Q: A tryptophan sits in a loop at this site, among tyrosines and glutamates. The target is a gamma-glutamylcyclotransferase family protein from Aestuariivivens sediminis, and the binder is a nanobody, numbered sequentially along its chain.

Target: MHSTNYLFVYGTLLSDVNNAMSKFLETHSEYVGKGYFPGKLYMVDWYPGAIAIKQGKNKVFGRIYRMSNAQKVLEVLDGYEGIDEGLYKRHIMEVFLESKTVYNCWVYLYNQPITDLEQIQSGDFLNP

Starting nanobody: QVQLVESGGGSAQPGGSLRLSCAVSGSLSGAFTVGWFRQAPGKQRELVARILSGTDETNYADSVKGRFTISRDNGWNTVYLQSNSLKPEDSAVYYCNVRLFHKGYPDDRDYWGQGTQVTVSS

The predicted pose of the binder on its target:
């Protein structure tokens, strides 16, 4: 899959954070629901970063949004997430709801070393 | 890194028009806004209009809606404020602003021009 209108966010883009970019996402998308993907969540600084995992039971919890104009929204968000500097990378991943429905979502995955970072064991940035 | 030079200010009669320009030198990429703020004597600096990278979404202060229009060239080298139906309360120093949004910086980064005076006779 090469594109989707769905975005899964798990960190500073969550509406609860209420910063300029979380407000931008909120006004350019429709909330779909809560979901997760198999991964580990780390505290990087004031913001978290997630990696995907192939094995284990760790989950990264967050929310799914349907973007009204994915190309334009992602152009802005890629800048915020430091894609050009390699801070994060953007991948399409399967994200699971409690209903077992699966969405193919864009996800910003952390793209720097994690060896010295503290894992957020809950996988949930708002409920560490 | 980013330098901003305003031009196009001056005097106008009520109901007149002025076109302000902001020359942007340096590179703009990623998530940013370019906009206009103004400050009258004894008042706080206030947003007039801004335009967002990527989407070109615009925001205007209620006091200028329908009278002022922000625009840009294709390369973000110049951002304009077309100010029509000017009123004495529009008199202020107008500043160009660039705000960068980046997750790695806990505070947004602002760049400001030196300002250009707009005076509308009463």
């Amino acid at each position: 899959m090469h594109s989707t209108n769905y975005l899964f966010v798990y960190g500073t883009l969550l509406s609860d954070v209420n910063n300029a970019m979380s407000k931008f996402l909120e006004t350019h998308s429709e909330y779909v629901g809560k979901g997760y993907f198999p991964g580990k969540l780390y505290m990087v600084d004031w913001y978290p970063g997630a990696i995907a995992i192939k094995q284990g039971k760790n989950k990264v919890f967050g929310r799914i949004y349907r973007m009204s104009n994915a190309q334009k929204v992602l152009e802005v968000l890629d800048g915020y997430e430091g894609i050009d500097e390699g801070l994060y990378k953007r991948h399409i991943m399967e994200v699971f709801l409690e209903s077992k429905t699966v969405y193919n979502c864009w996800v910003y995955l952390y793209n720097q070393p994690i060896t010295d970072l503290e894992q957020i064991q809950s996988g949930d940035f708002l409920n560490p | 890194q980013v330098q901003l030079v305003e031009s196009g200010g001056g005097s106008a009669q009520p109901g007149g028009s002025l076109r302000l320009s902001c020359a942007v030198s340096g590179s703009l990429s990623g998530a940013f806004t370019v906009g206009w703020f103004r400050q009258a004597p004894g008042k706080q600096r206030e947003l007039v209009a801004r335009i967002l990278s990527g989407t070109d979404e615009t925001n205007y202060a209620d006091s200028v809606k329908g009278r002022f229009t922000i625009s840009r060239d294709n390369g973000w080298n110049t951002v304009y404020l077309q100010s029509n139906s000017l009123k004495p309360e529009d008199s202020a120093v107008y500043y160009c602003n660039v705000r960068l949004f980046h997750k790695g910086y806990p505070d947004d980064r602002d760049y400001w021009g030196q300002g250009t005076q707009v005076t509308v006779s009463s």

How do they meet?

A: That tryptophan, Trp46, hydrogen-bonds to the backbone of the binder's Lys103 in CDR3. The lysine also lies against target Tyr47, Tyr80 and Tyr88, shares a backbone hydrogen bond with Tyr80 and forms a salt bridge with Glu81. CDR1 and CDR2 rest on the target's helices. All structures and outcomes here are predictions, so experiments could show something different.

Q: With proline in place of Asp108, how does the binder compare with the start?

A: It is predicted to bind better, and the mutation is kept. Neither residue at this CDR3 position makes lasting contact, but binder Pro106 now reaches target Trp46, and binder Ala31 reaches Gly79. Proline may help by restricting the loop's shape.

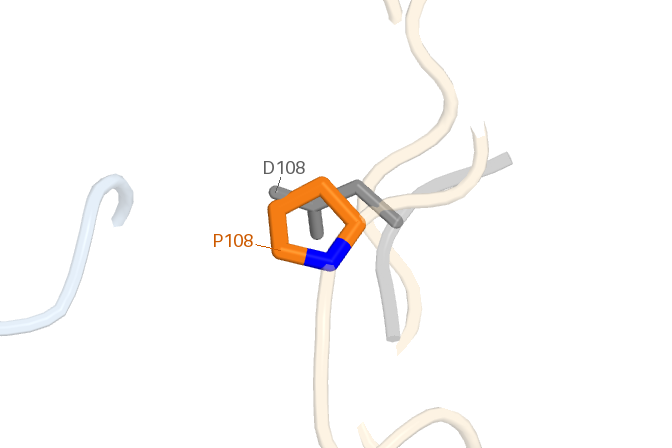
Proline in place of Asp108, with the old side chain gray and the new one orange; target residues, blue in other close-ups, are too distant to appear. Each close-up shows one of several predicted models, with close polar atoms joined by dashes; the text follows the consensus of the predictions, so the two can differ.

Q: Would arginine in place of Phe101 destabilise the complex?

A: Yes, probably severely. This CDR3 phenylalanine lies on target Ala20 and Met21, and the variant cannot be placed reliably. A charged side chain presumably suits that nonpolar patch poorly.

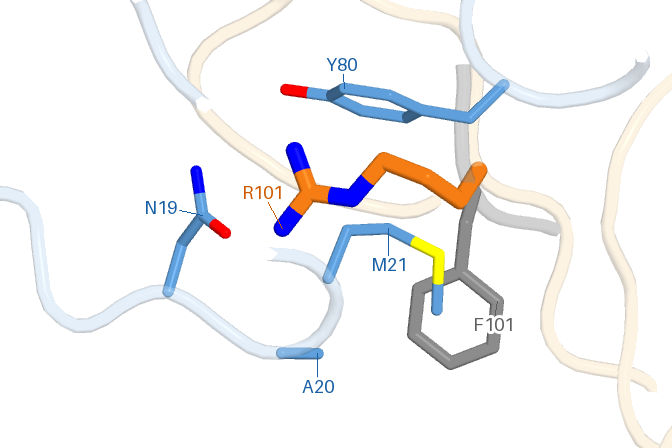
Arginine in place of Phe101, overlaid on the earlier pose beside target Ala20, Met21 and Tyr80.

Q: Is threonine in place of Pro106 positive, negative or null for affinity?

A: Negative, most likely. Either residue touches target Trp46, though binder Lys103 fits less closely against Glu81. The proline ring may help hold CDR3 in shape.

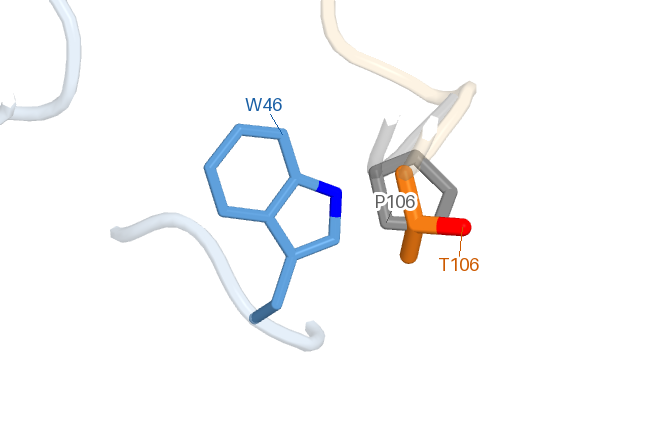
Threonine in place of Pro106, beside target Trp46.

Q: How does leucine in place of Phe101, with tyrosine in place of Lys103, rank against the best design so far?

A: Far below it in predicted binding. The binder sits differently, with Leu101 against target Glu85 and Leu87, while Tyr103 only grazes Trp46. Losing the lysine's salt bridge and hydrogen bonds is a plausible cause, but either mutation could contribute.

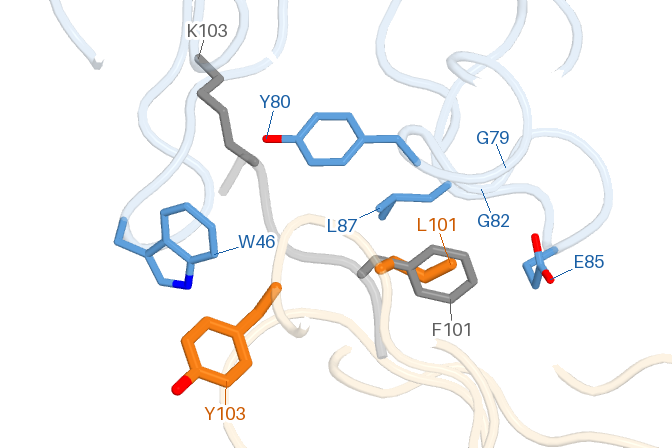
Leucine and tyrosine in place of Phe101 and Lys103, with the old binder overlaid on the new pose near target Trp46, Glu85 and Leu87.

Q: How does binding compare with methionine in place of Leu52 and leucine in place of Gly104?

A: It is predicted to improve, and both mutations carry forward. In CDR2, Met52 covers target Phe24 and Val76 as leucine did. In CDR3, Gly104 only brushed Trp46 and Tyr47, whereas Leu104 settles against Tyr47 and Leu87. Binder Ala31 also trades Gly79 for Met21. Added hydrophobic contact may explain the gain, though neither mutation is tested alone.

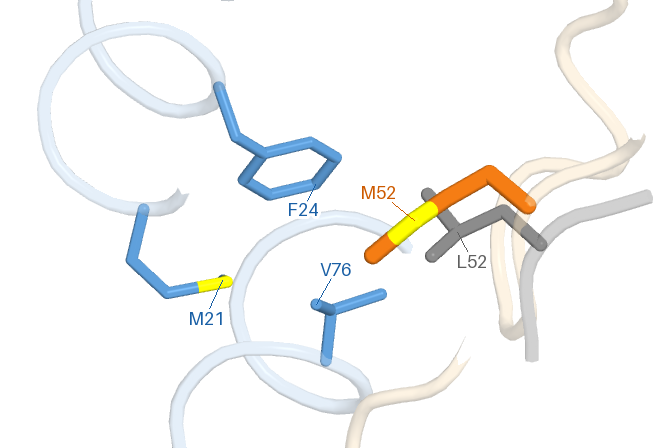
Methionine in place of Leu52, beside target Met21, Phe24 and Val76.

Q: Would phenylalanine in place of Leu104 destabilise the complex?

A: Yes, that is likely. The ring keeps target Leu87 but loses Tyr47, suggesting that branched leucine fits between them better.

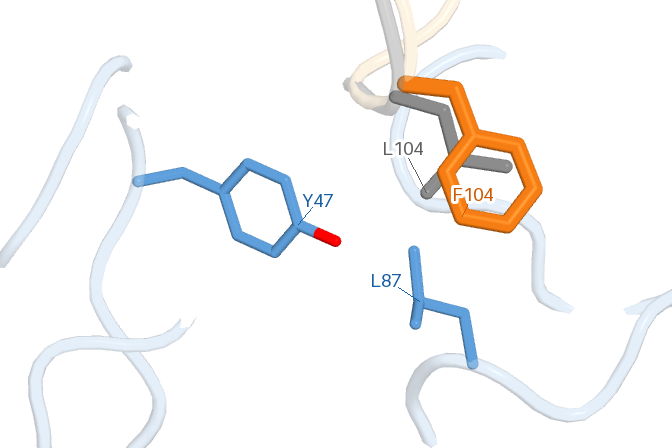
Phenylalanine in place of Leu104, beside target Tyr47 and Leu87.

Q: How would you rate proline in place of Lys103, with arginine in place of Leu104, for affinity?

A: Strongly negative, most likely. Pro103 still touches target Tyr47 and Tyr80 but loses Tyr88, the hydrogen bonds and the Glu81 salt bridge; proline has neither a charge nor a backbone NH. Arg104 keeps Tyr47 and exchanges Leu87 for a salt bridge with Glu85, which apparently cannot compensate.

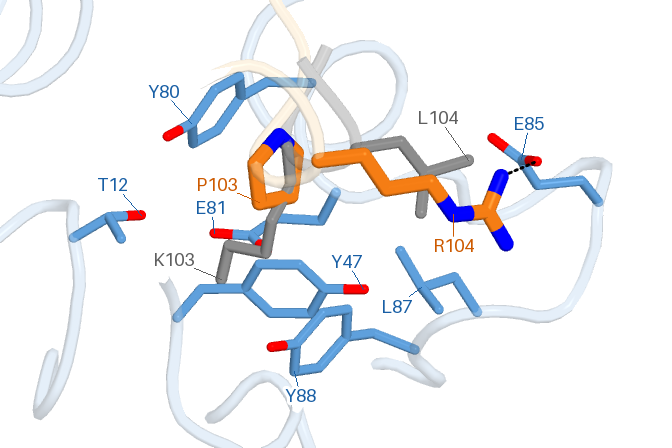
Proline and arginine in place of Lys103 and Leu104, near target Tyr47, Tyr80, Glu81 and Glu85.

Q: Where does leucine in place of Phe101 rank on its own?

A: Below the best design so far in modelled binding. Leucine retains target Met21 but loses Ala20, and binder Met52 shifts from Val76 to Met21. The larger ring seems to cover this patch better.

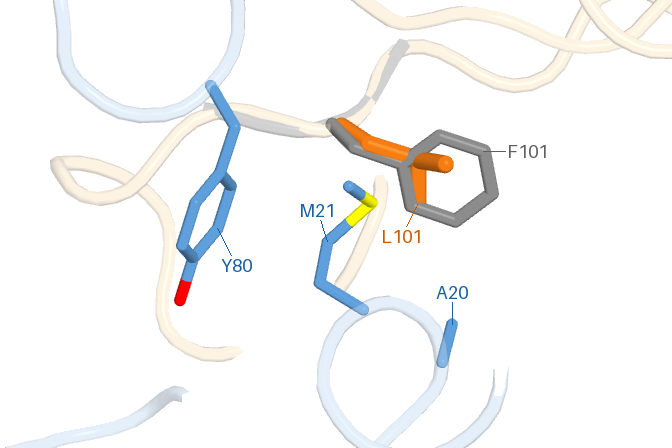
Leucine in place of Phe101, beside target Ala20, Met21 and Tyr80.

Q: How does the binder fare with valine in place of Ala31 and arginine in place of His102?

A: It is expected to bind worse. In CDR1, Val31 touches target Met21, Val76 and Tyr80, just as alanine does. Arg102 turns histidine's hydrogen bond with Glu85 into a salt bridge but leaves Gly82, and binder Thr55 loses Lys72. Neither mutation can be blamed individually.

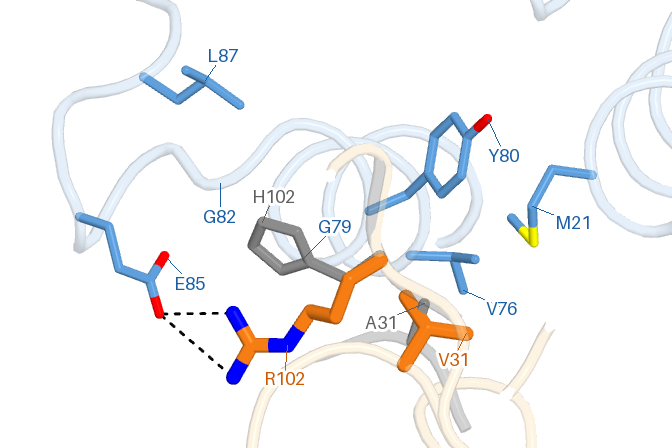
Valine and arginine in place of Ala31 and His102, near target Met21, Val76, Gly82 and Glu85.

Q: Would glycine in place of Ala31, with tryptophan in place of Tyr105, make the complex less stable?

A: Yes, probably much less. Gly31 only skims the target helix where alanine's methyl group rested on Val76 and Tyr80, and it loses Met21. Either ring at CDR3 position 105 hardly reaches Trp46. The missing methyl is a reasonable suspect, though this variant does not isolate it.

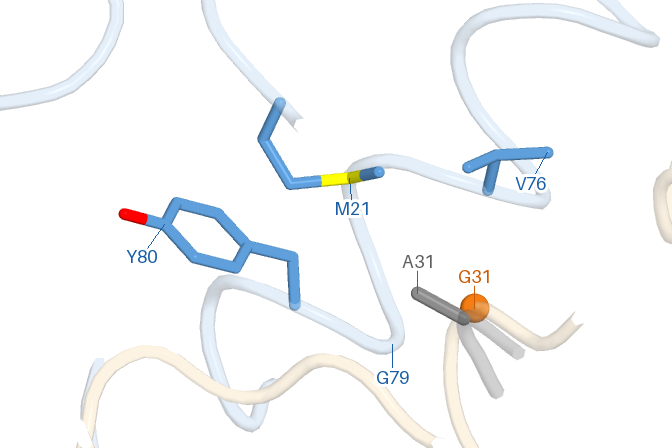
Glycine in place of Ala31, beside target Met21, Val76, Gly79 and Tyr80.

Q: What does phenylalanine in place of Lys103 mean for affinity?

A: A large loss, most likely. No dependable binding arrangement emerges. Lysine can lay its hydrocarbon stem along the target's tyrosines while offering a charge to Glu81, and phenylalanine presumably fails because it cannot do both.

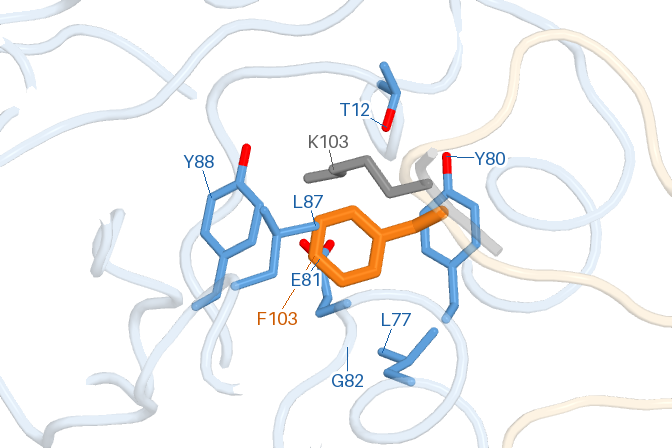
Phenylalanine in place of Lys103, overlaid on the earlier pose near target Tyr80, Glu81 and Tyr88.

Q: How should isoleucine in place of Leu100 be ranked?

A: Above the best design so far in predicted binding, so it is kept. Neither residue at this CDR3 position steadily touches the target, and binder Ala31 loses Tyr80. The contacts do not explain the gain.

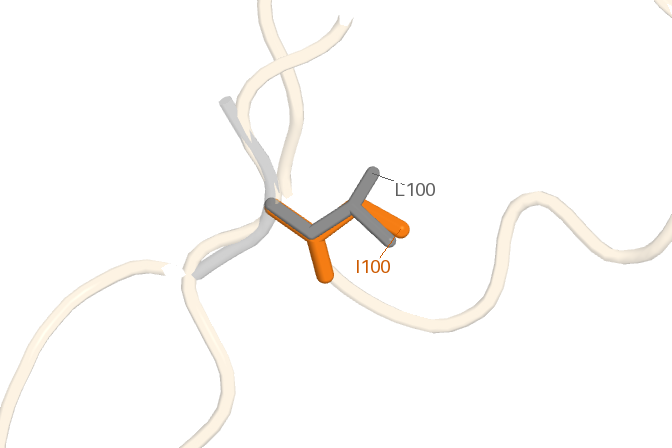
Isoleucine in place of Leu100, with no target residue near enough to show.

Q: How does binding compare with glutamate in place of Asp107?

A: It is predicted to be comparable, and aspartate stays. The mutation preserves the charge at a CDR3 position where neither residue engages the target.

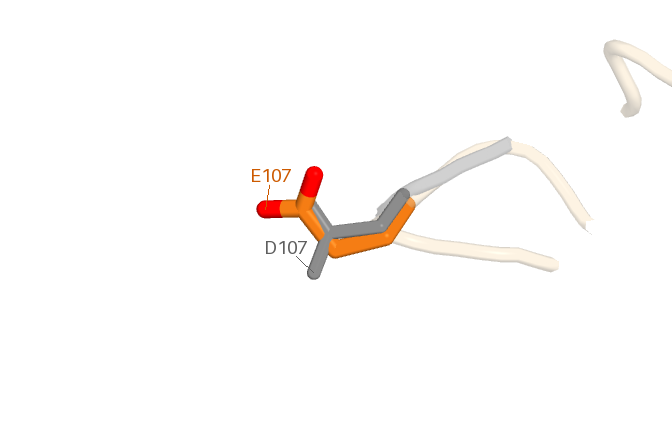
Glutamate in place of Asp107, with no target residue near enough to show.

Q: Would you expect isoleucine in place of Tyr105 to destabilise the complex?

A: Yes, it likely does. Both residues only graze target Trp46, while binder Ala31 gains Tyr80 and binder Thr55 gains His28. These contacts leave the loss unexplained.

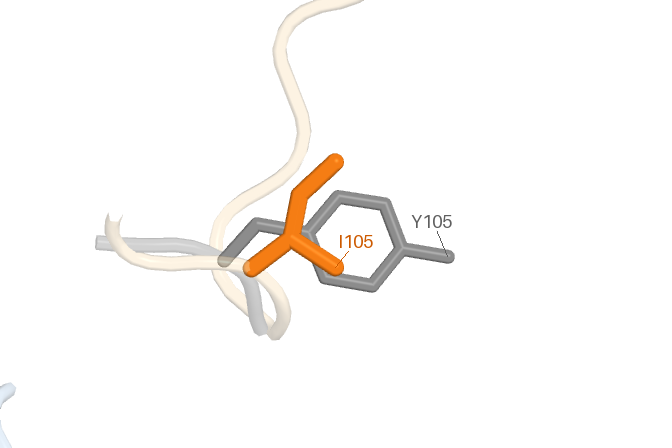
Isoleucine in place of Tyr105, with no target residue near enough to show.

Q: Is tryptophan in place of Gly54 positive, negative or null for affinity?

A: Strongly negative, by prediction. This CDR2 glycine lies at the fringe of target Lys72, Glu75 and Val76. Tryptophan reaches Met21, Phe24 and Val76, but binder Met52 loses Phe24 and Val76, and binder Ala31 loses Val76. The bulky ring appears to displace its own neighbours.

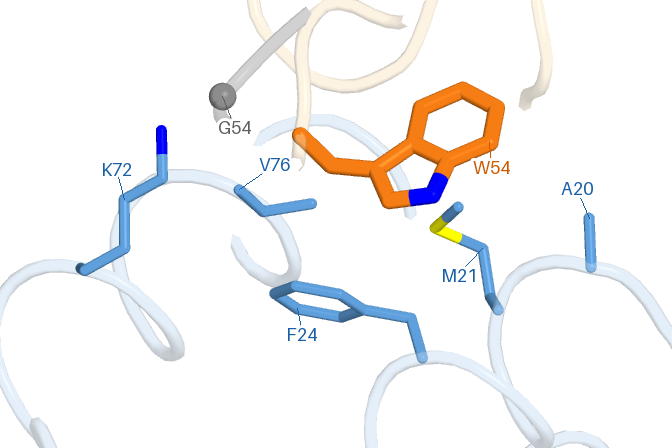
Tryptophan in place of Gly54, with the old binder overlaid on the new pose near target Met21, Phe24 and Val76.

Q: Where does aspartate in place of Gly30 rank?

A: Below the best design so far in computed binding. This CDR1 glycine lightly brushes target Gly79 and Tyr80. Aspartate touches Glu75 and brings its negative charge close to both that residue and target Asp84, so repulsion may contribute.

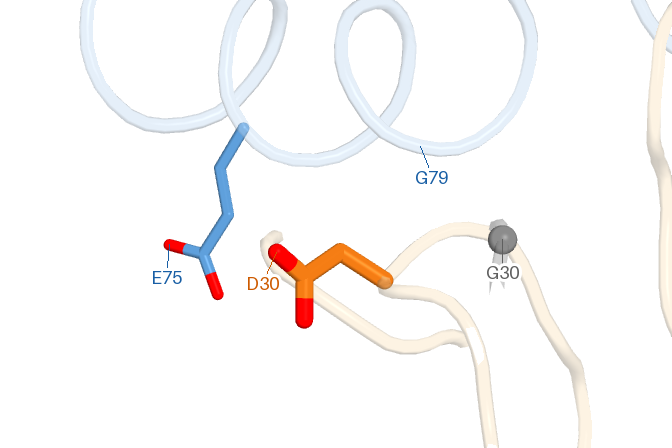
Aspartate in place of Gly30, with the old binder overlaid on the new pose near target Glu75 and Gly79.

Q: How does the binder compare with lysine in place of Gly30 and phenylalanine in place of Leu104?

A: It is predicted to bind far worse. Lys30 meets target Glu75 without a salt bridge, and Phe104 gives up leucine's close fit against Tyr47 and Leu87. Phenylalanine is already unfavourable alone, so lysine's share is uncertain.

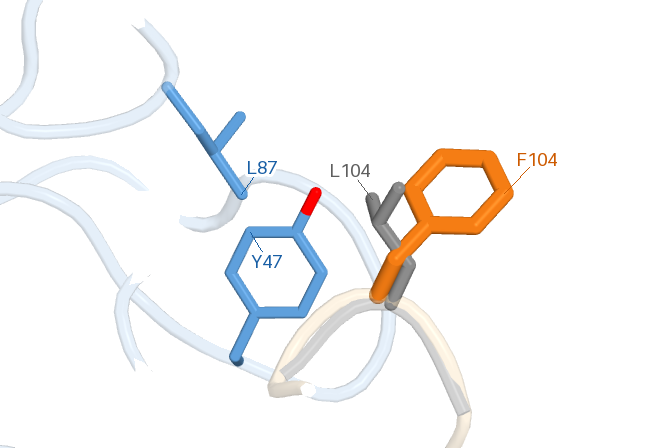
Phenylalanine in place of Leu104, beside target Tyr47 and Leu87.

Q: Would glutamine in place of Gly30 destabilise the complex?

A: Yes, probably greatly. Glutamine finds no lasting partner on the target, although binder His102 gains Gly82. Since a neutral residue also fares badly, charge alone cannot explain this position. CDR1 may need glycine's small size or backbone freedom.

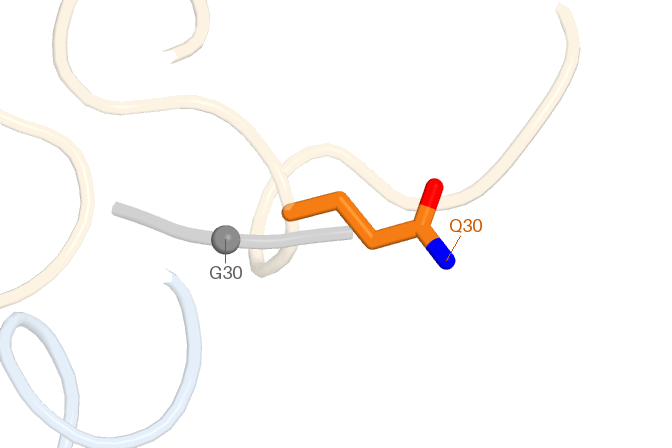
Glutamine in place of Gly30, with the old binder overlaid on the new pose and no target residue near enough to show.

Q: Which design is best overall?

A: The one carrying Met52, Ile100, Leu104 and Pro108. It is predicted to bind far better than the start, with a confidently modelled interface.

Final nanobody: QVQLVESGGGSAQPGGSLRLSCAVSGSLSGAFTVGWFRQAPGKQRELVARIMSGTDETNYADSVKGRFTISRDNGWNTVYLQSNSLKPEDSAVYYCNVRIFHKLYPDPRDYWGQGTQVTVSS

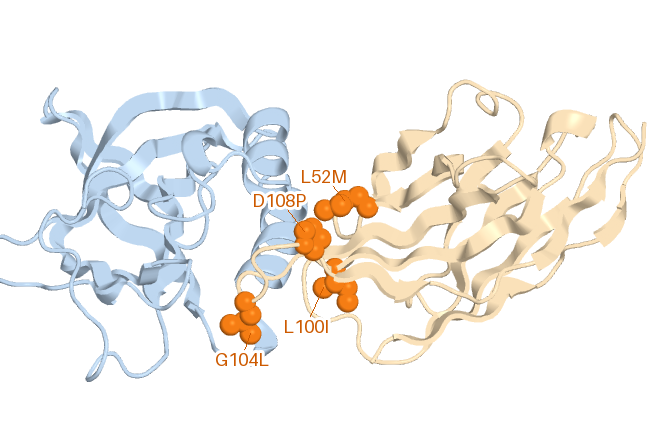
The final complex, with the target pale blue, the binder pale orange and side chains that differ from the start as orange spheres.

Q: What does this target want from a binder?

A: The predictions favour a CDR3 built around Lys103, reaching among the target's tyrosines to Glu81 while its backbone bonds to Trp46 and Tyr80. Around it, they prefer aromatic Phe101 on target Ala20 and Met21, branched Leu104 on Tyr47 and Leu87, and rigid Pro106 on Trp46. Binder Ile100, Tyr105 and Pro108 are favoured despite little or no contact.

Against the target's helices, the preferred design puts small Ala31 on Val76 and hydrophobic Met52 on Phe24 and Val76, with binder Thr55 on Phe24 and Lys72. Binder Glu57 and His102 add hydrogen bonds to target His28 and Glu85, respectively.

In the binder, the predictions argue against replacing Lys103 or Gly30, putting a charged or smaller residue at 101, or adding a bulky ring at 54 or 104.